Side-chain swaps in a minibinder against an EthD domain-containing protein

Target, an EthD domain-containing protein from Ceratocystidaceae: MSGTGTFSVSFTYVNDPKASFDLDYYLKTHMPLVESKWKEFGLLGYKVVQYDTSDPDNQPPLRVVCISTWKDEASWKNAFAQSCTAAILDDVPNFSSIPVKPYTGIFY

Starting binder: GLSLEEQFNLVMFLGSPARIEEIKKMPREEKIRILEEVRKKKKERYEEKGMGKAFEEIMERLKRVILN

This is the structural model for those sequences.
């Protein structure tokens, strides 16, 4: 899907043992909302990783990451500037008691 | 400059980047009124979802950004 130089935004949720994350809502409701709002502004796709937390002696620092792919950085900045972005971010309490922490990057 | 996480929190609570720049130029008294409006509109929903502590942390960060 993405090649070298492709722009990415990762939406991360830290592994807080006292927190909840509703993966079913995230996949069935939140991500369709995200696509419906951001696709026209250059969101190309995404992948969701749920990390294995079953080993108490090897806990990951993150519980869930959404790795999104964008046409370019300018497209991402434009999408983020849209008034719809507030609605996307304000949906987070419906699936997570963990605040989202975003990071930008480049695929290689 | 603001971290990307801080930008997310500002947009989530205050609207859009353009609106945020408008708020930053306002008198302090008006900024406080806007923060109180955000609290009134969002606090109960966040508390019902178990995010009361996160809500207060975001509000304190917003205060630092727009009142300073």
């Amino acid at each position: 899907m993405s090649g070298t130089g492709t722009f990415s935004v990762s939406f991360t949720y830290v592994n807080d043992p006292k927190a909840s994350f509703d993966l079913d809502y995230y996949l069935k409701t939140h991500m369709p909302l995200v696509e419906s709002k951001w696709k026209e502004f250059g969101l190309l796709g995404y992948k969701v990783v749920q990390y294995d937390t079953s080993d108490p002696d090897n806990q990951p620092p993150l519980r869930v990451v959404c790795i999104s792919t964008w046409k370019d950085e300018a497209s991402w900045k434009n999408a983020f500037a849209q008034s719809c972005t507030a609605a996307i971010l304000d949906d987070v309490p419906n699936f997570s008691s963990i605040p989202v922490k975003p990071y930008t990057g480049i695929f290689y | 400059g603001l971290s990307l996480e801080e930008q997310f929190n500002l947009v989530m609570f205050l609207g859009s980047p353009a609106r945020i720049e408008e708020i930053k130029k306002m008198p302090r008294e008006e900024k406080i009124r806007i923060l109180e409006e955000v609290r009134k509109k969002k606090k109960e929903r966040y508390e019902e979802k178990g995010m009361g502590k996160a809500f207060e942390e975001i509000m304190e960060r917003l205060k630092r950004v727009i009142l300073n």

All structures and effects on binding here were computed from a model's assessment of the interface, and none was measured.

The first candidate changed the binder's methionine 12 to arginine, which was predicted to be tolerated, with no real gain or loss. Met12, in the first helix, lay against the target's Leu89 and Asp90. Arginine kept those contacts and added a hydrogen bond to the Leu89 backbone, but the starting design remained the current lead.

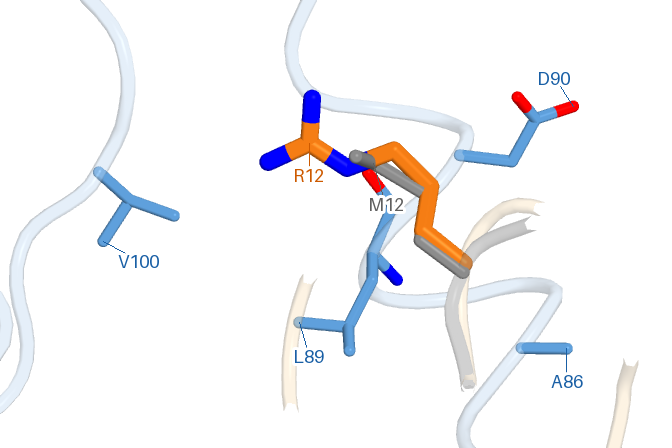
Methionine 12 to arginine near the target's Leu89 and Asp90, with the old side chain gray, the new one orange and target residues blue. Each close-up shows one of several predicted models, with close polar atoms joined by dashes; the text goes by what most predictions agree on, which may be fewer bonds.

Next came leucine 4 to isoleucine with methionine 12 to glycine, and computed binding went down. In the binder's first helix, Ile4 kept the target's Pro102 but lost Tyr103, while Gly12 only grazed Ala86, Leu89 and Asp90. Glycine removes packing surface and tends to loosen helices, though either swap could have been responsible.

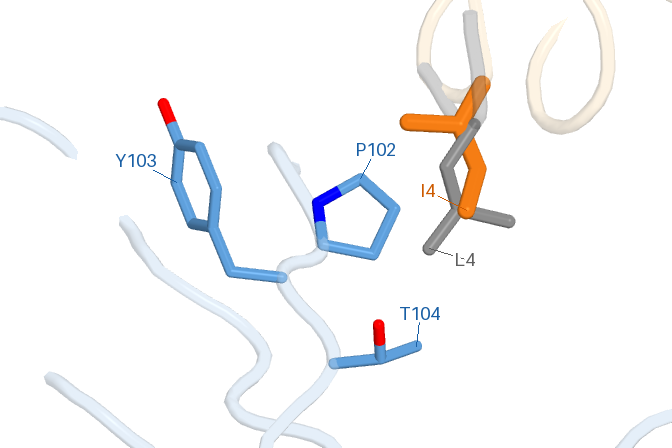
Leucine 4 to isoleucine beside the target's Pro102, Tyr103 and Thr104.

Swapping phenylalanine 8 to isoleucine and glycine 15 to glutamate was predicted to be severely damaging. The binder's Phe8 had nestled among the target's Phe11, Trp76, Phe80, Leu89 and Pro102, while Gly15, in a loop, brushed Ala86. No reliable binding pose emerged. Isoleucine may have underfilled that hydrophobic patch, or glutamate may have strained the loop.

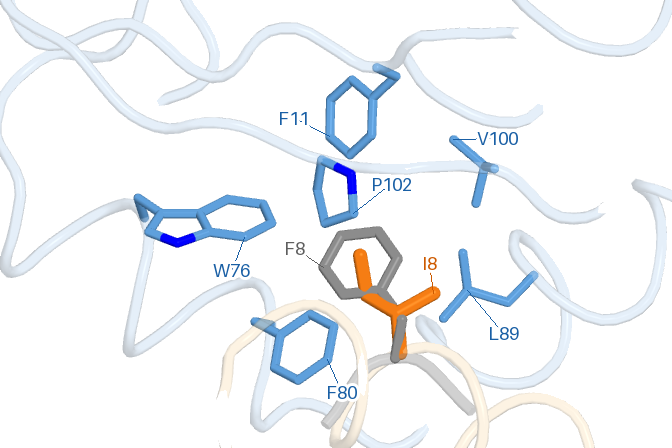
Phenylalanine 8 to isoleucine among the target's Phe11, Trp76, Phe80, Leu89 and Pro102.

Glutamine 7 to phenylalanine, paired with lysine 42 to arginine, was expected to reduce affinity sharply. The binder's Gln7 had rested on the target's Phe80, and Lys42, in the third helix, had formed a salt bridge with the target's Asp90. Both replacements looked chemically compatible with those partners, yet the model could not place the binder with confidence.

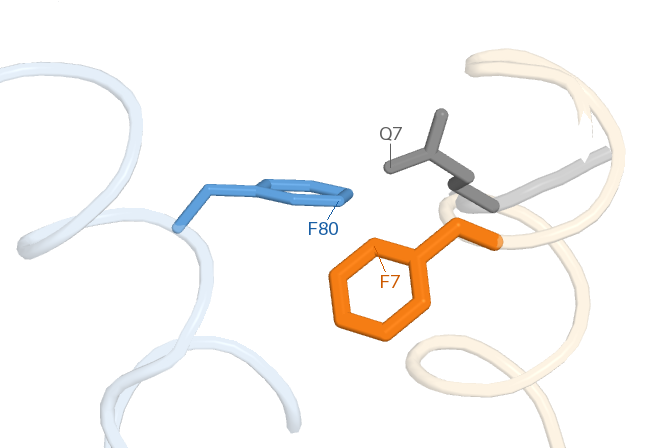
Glutamine 7 to phenylalanine next to the target's Phe80.

With arginine 45 to histidine and tyrosine 46 to methionine, computed binding fell. From the binder's third helix, Arg45 had made a salt bridge and a backbone hydrogen bond with the target's Asp90, while Tyr46 had hydrogen-bonded to Asp90 and leaned on Pro93. The new pose was uncertain, but a short, mostly neutral histidine and a methionine lacking any hydroxyl would probably struggle to replace those bonds.

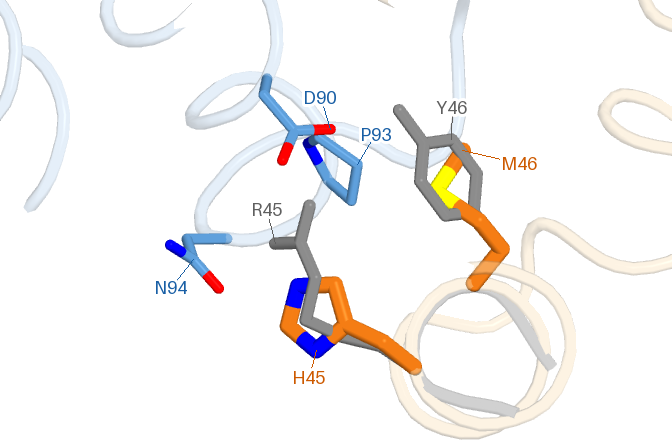
Arginine 45 to histidine and tyrosine 46 to methionine, laid onto the earlier design's pose near the target's Asp90, Pro93 and Asn94.

Combining leucine 4 to isoleucine with lysine 42 to arginine was predicted to destabilize the complex badly. Without a dependable pose, it was unclear what became of Leu4's contacts with the target's Pro102 and Tyr103, or Lys42's with Asp90. Both candidates carrying Arg42 had dropped steeply, which made it a suspect, although it was never tested alone.

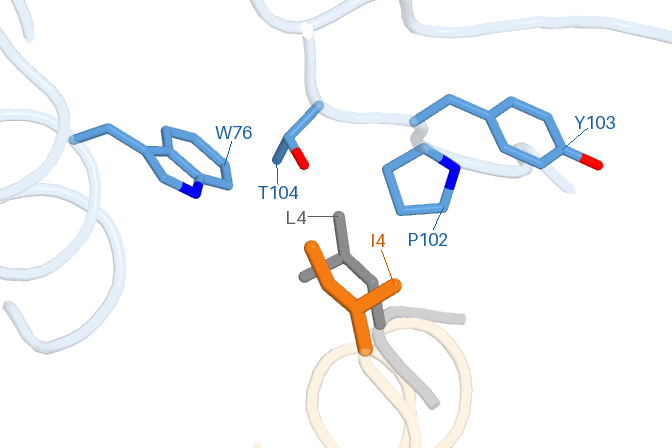
Leucine 4 to isoleucine near the target's Trp76, Pro102, Tyr103 and Thr104.

Methionine 12 to lysine, on its own, sent computed binding far down. Methionine's packing against the target's Leu89 and Asp90 gave way to an uncertain pose. Since arginine had been tolerated here, positive charge alone was an unlikely cause. Lysine's compact amino group may be a poorer fit than arginine's flat, hydrogen-bonding tip.

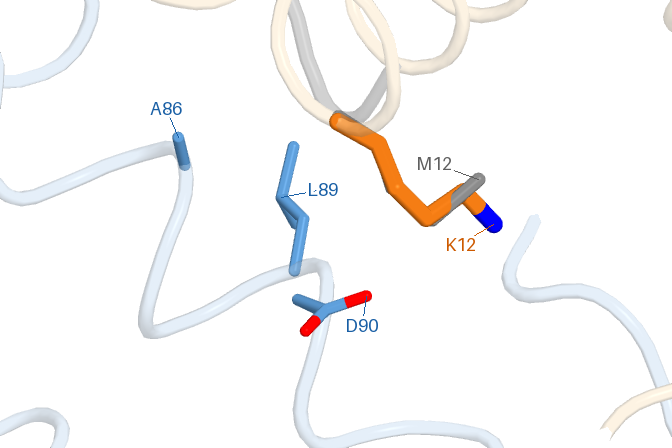
Methionine 12 to lysine beside the target's Ala86, Leu89 and Asp90.

Changing alanine 54 to tryptophan was predicted to be advantageous. Ala54, in the binder's fourth helix, had scarcely reached the target's Pro99, whereas the indole settled against it, as aromatic rings often do with proline. The binder's Arg45 also gained contact with Pro93 and a hydrogen bond to Asn94, and its Lys49 bonded to the Pro93 backbone, though its Glu5 slipped off Pro102. Tryptophan may have helped seat this side of the binder, and this candidate became the current lead.

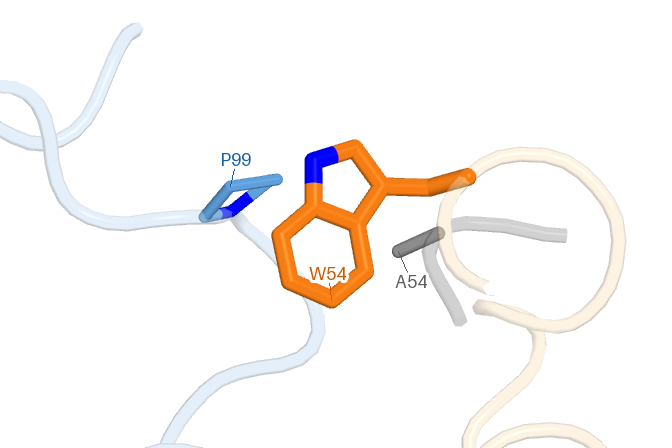
Alanine 54 to tryptophan at the target's Pro99.

On that background, valine 11 to isoleucine was expected to reduce affinity. Both side chains, in the binder's first helix, touched the target's Phe80, Thr85, Ala86 and Leu89. The binder's Leu4 even picked up Phe80, and its Lys49 reached Ser97. The contacts did not explain the decline, though valine may already have filled the available space.

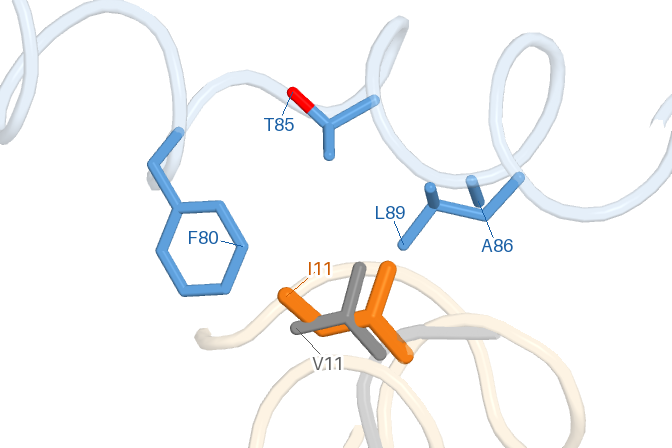
Valine 11 to isoleucine among the target's Phe80, Thr85, Ala86 and Leu89.

Proline 17 to valine together with tyrosine 46 to methionine was predicted to be highly damaging. Pro17, in the binder's second helix, had sat against the target's Ala81, and Tyr46 against Pro93. The model found no convincing arrangement afterward. Losing proline's rigidity or tyrosine's flat face could each have mattered.

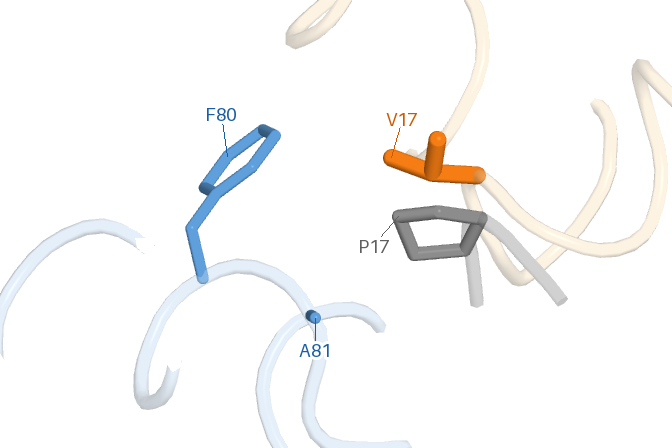
Proline 17 to valine near the target's Phe80 and Ala81.

Computed binding dropped for proline 17 to arginine with tyrosine 46 to phenylalanine. The binder's Arg17 still met the target's Ala81, and Phe46 still covered Pro93, so the contacts offered no clear reason. The decline was milder than with the previous pair, perhaps because a ring remained at position 46, but position 17 differed too.

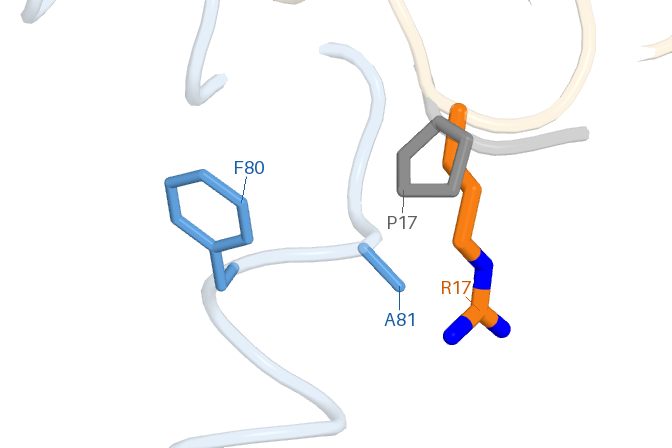
Proline 17 to arginine near the target's Phe80 and Ala81.

Arginine 45 to glutamate plus tyrosine 46 to isoleucine was predicted to destabilize the complex greatly. The binder's Arg45 had engaged the target's Asp90, Pro93 and Asn94, with Tyr46 also on Pro93. No trustworthy pose resulted. Glutamate would be expected to repel Asp90, and isoleucine removed the ring, so both were plausible contributors.

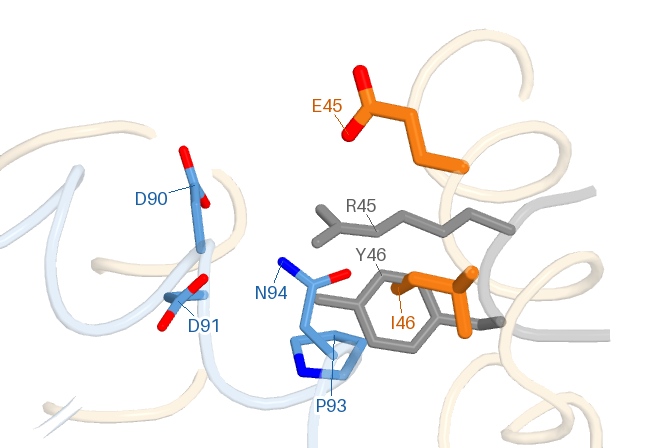
Arginine 45 to glutamate and tyrosine 46 to isoleucine near the target's Asp90, Asp91, Pro93 and Asn94.

Another candidate carried glutamate 5 to aspartate and lysine 42 to glutamine, and was expected to enhance affinity. The binder's Glu5 had lain along the target's Lys101, but the shorter Asp5 only skimmed Val100, Lys101 and Pro102. Gln42 gave up the salt bridge and hardly touched Asp90, while the binder's Lys49 gained Ser97. These mostly thinner contacts did not account for the gain, though evidently that salt bridge was dispensable. Both swaps went into the current lead.

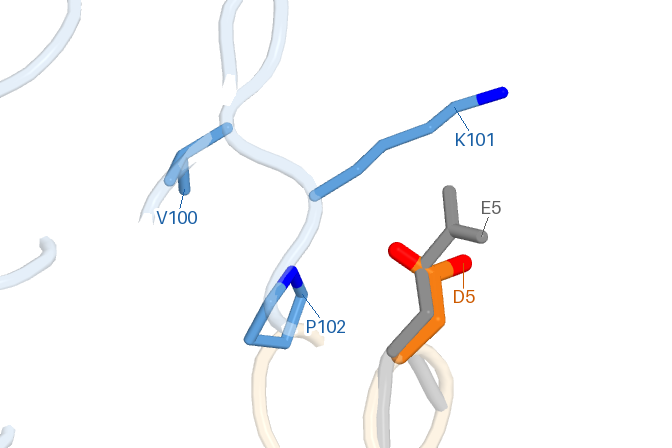
Glutamate 5 to aspartate beside the target's Val100, Lys101 and Pro102.

Glutamine 7 to tyrosine was then tried alone, and computed binding plunged. Gln7, in the binder's first helix, had rested against the target's Phe80, but the tyrosine version could not be placed reliably. Together with the earlier phenylalanine pair, this suggested that an aromatic ring was too bulky here.

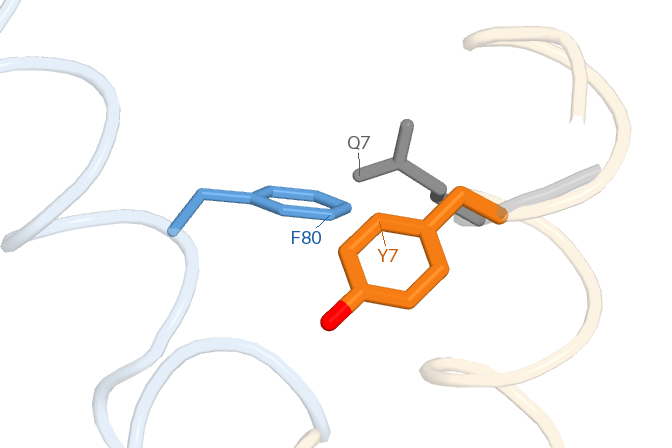
Glutamine 7 to tyrosine next to the target's Phe80.

The pairing of leucine 4 to asparagine and valine 11 to phenylalanine was predicted to be very damaging. The binder's Leu4 had covered the target's Pro102, and Val11 had fitted among Phe80, Thr85, Ala86 and Leu89. The new pose was unresolved. Asparagine offered less nonpolar surface, and phenylalanine may have crowded a site where even isoleucine had fared worse than valine.

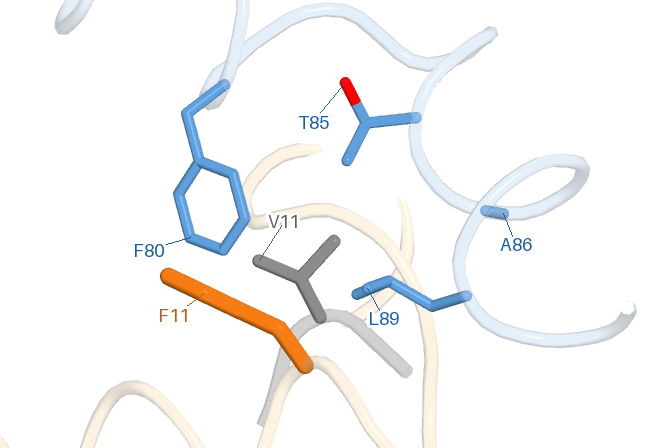
Valine 11 to phenylalanine among the target's Phe80, Thr85, Ala86 and Leu89.

Shortening glutamine 7 to asparagine was expected to reduce affinity. The binder's Asn7 still touched the target's Phe80, so no lost contact explained it. With both a shorter amide and larger rings disfavored, glutamine's length and flexibility may simply have matched this spot best.

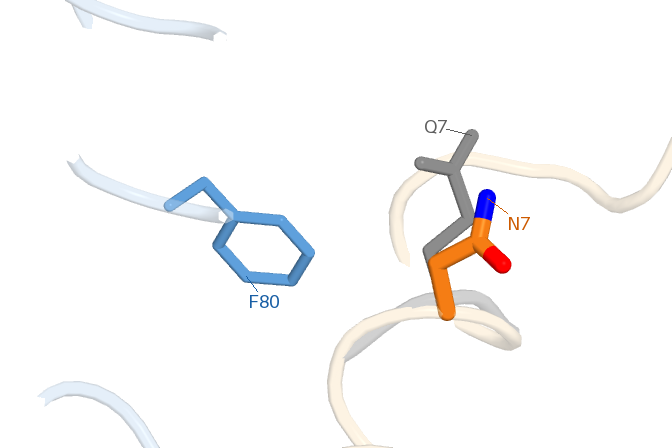
Glutamine 7 to asparagine next to the target's Phe80.

Aspartate 5 to glutamate, a reversion, combined with methionine 12 to arginine was predicted to stabilize the complex. The binder's Glu5 lay against the target's Lys101 and Pro102, which aspartate had only skimmed. Arg12 kept methionine's contact with Leu89 and added a hydrogen bond to its backbone. Arginine had made little difference in the starting design, so the gain could have come from glutamate, the changed background or the combination. This became the current lead.

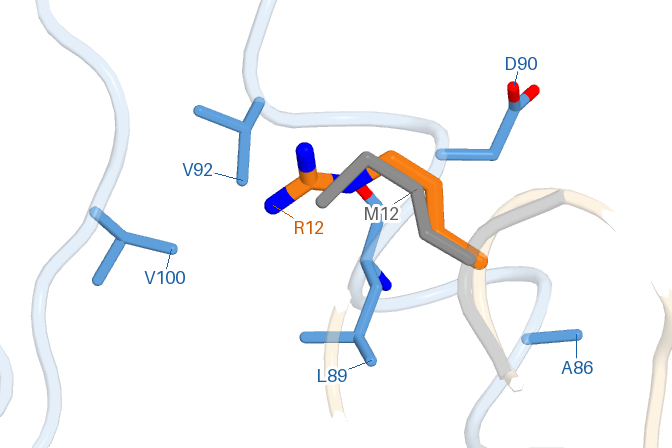
Methionine 12 to arginine near the target's Ala86, Leu89, Asp90 and Val92.

For leucine 4 to tyrosine, computed binding went down steeply. Leucine had touched the target's Pro102, while tyrosine also reached Thr104 and Trp76, hydrogen-bonding to the latter, and the binder's Ser16 met Ser83. However, the binder's Glu5 lost Pro102, and its Gln42 lost a hydrogen bond to Asp90 that was present in the current lead. The larger ring may have nudged the binder out of position despite its extra local contacts.

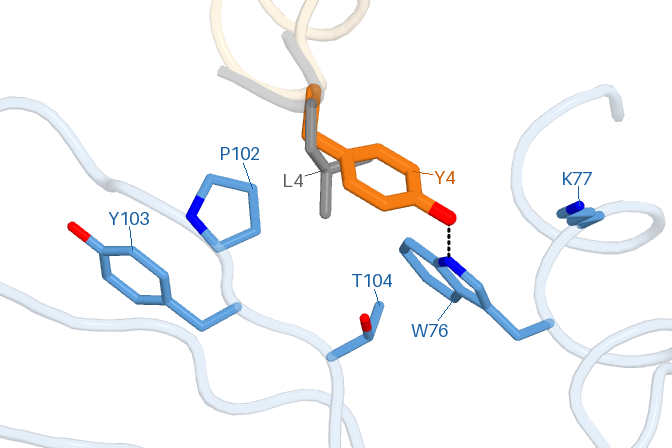
Leucine 4 to tyrosine among the target's Trp76, Pro102, Tyr103 and Thr104.

The best design overall differed from the start by methionine 12 to arginine, lysine 42 to glutamine and alanine 54 to tryptophan. It had a confidently modelled interface and far better predicted binding.

Final binder: GLSLEEQFNLVRFLGSPARIEEIKKMPREEKIRILEEVRKKQKERYEEKGMGKWFEEIMERLKRVILN

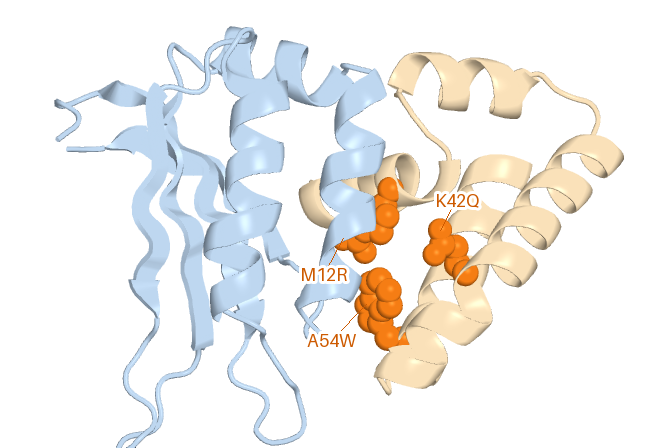
The final complex, with the target pale blue, the binder pale orange and side chains that differ from the start as orange spheres.

For this target, the predictions favored a closely fitted first helix, with the binder's Phe8 in the hydrophobic patch around the target's Phe11, Trp76, Phe80, Leu89 and Pro102, and a small Val11 beside it. They favored leucine at binder position 4 against Pro102, glutamine at 7 against Phe80, and long side chains at 5 and 12, with glutamate along Lys101 and arginine bonding to the Leu89 backbone.

Elsewhere, the preferred binder kept Pro17 against the target's Ala81, neutral Gln42 and charged Arg45 at Asp90, and Tyr46 and Lys49 on Pro93. Met51 and Trp54 covered the target's Pro99, and that tryptophan was the only swap shown alone to improve predicted binding.

The predictions argued against tyrosine at binder positions 4 or 7, asparagine at 7, anything larger than valine at 11, and lysine at 12. On weaker evidence from paired swaps, they also disfavored arginine at 42, glycine at 12 or glutamate at 15, and replacing Phe8, Pro17, Arg45 or Tyr46.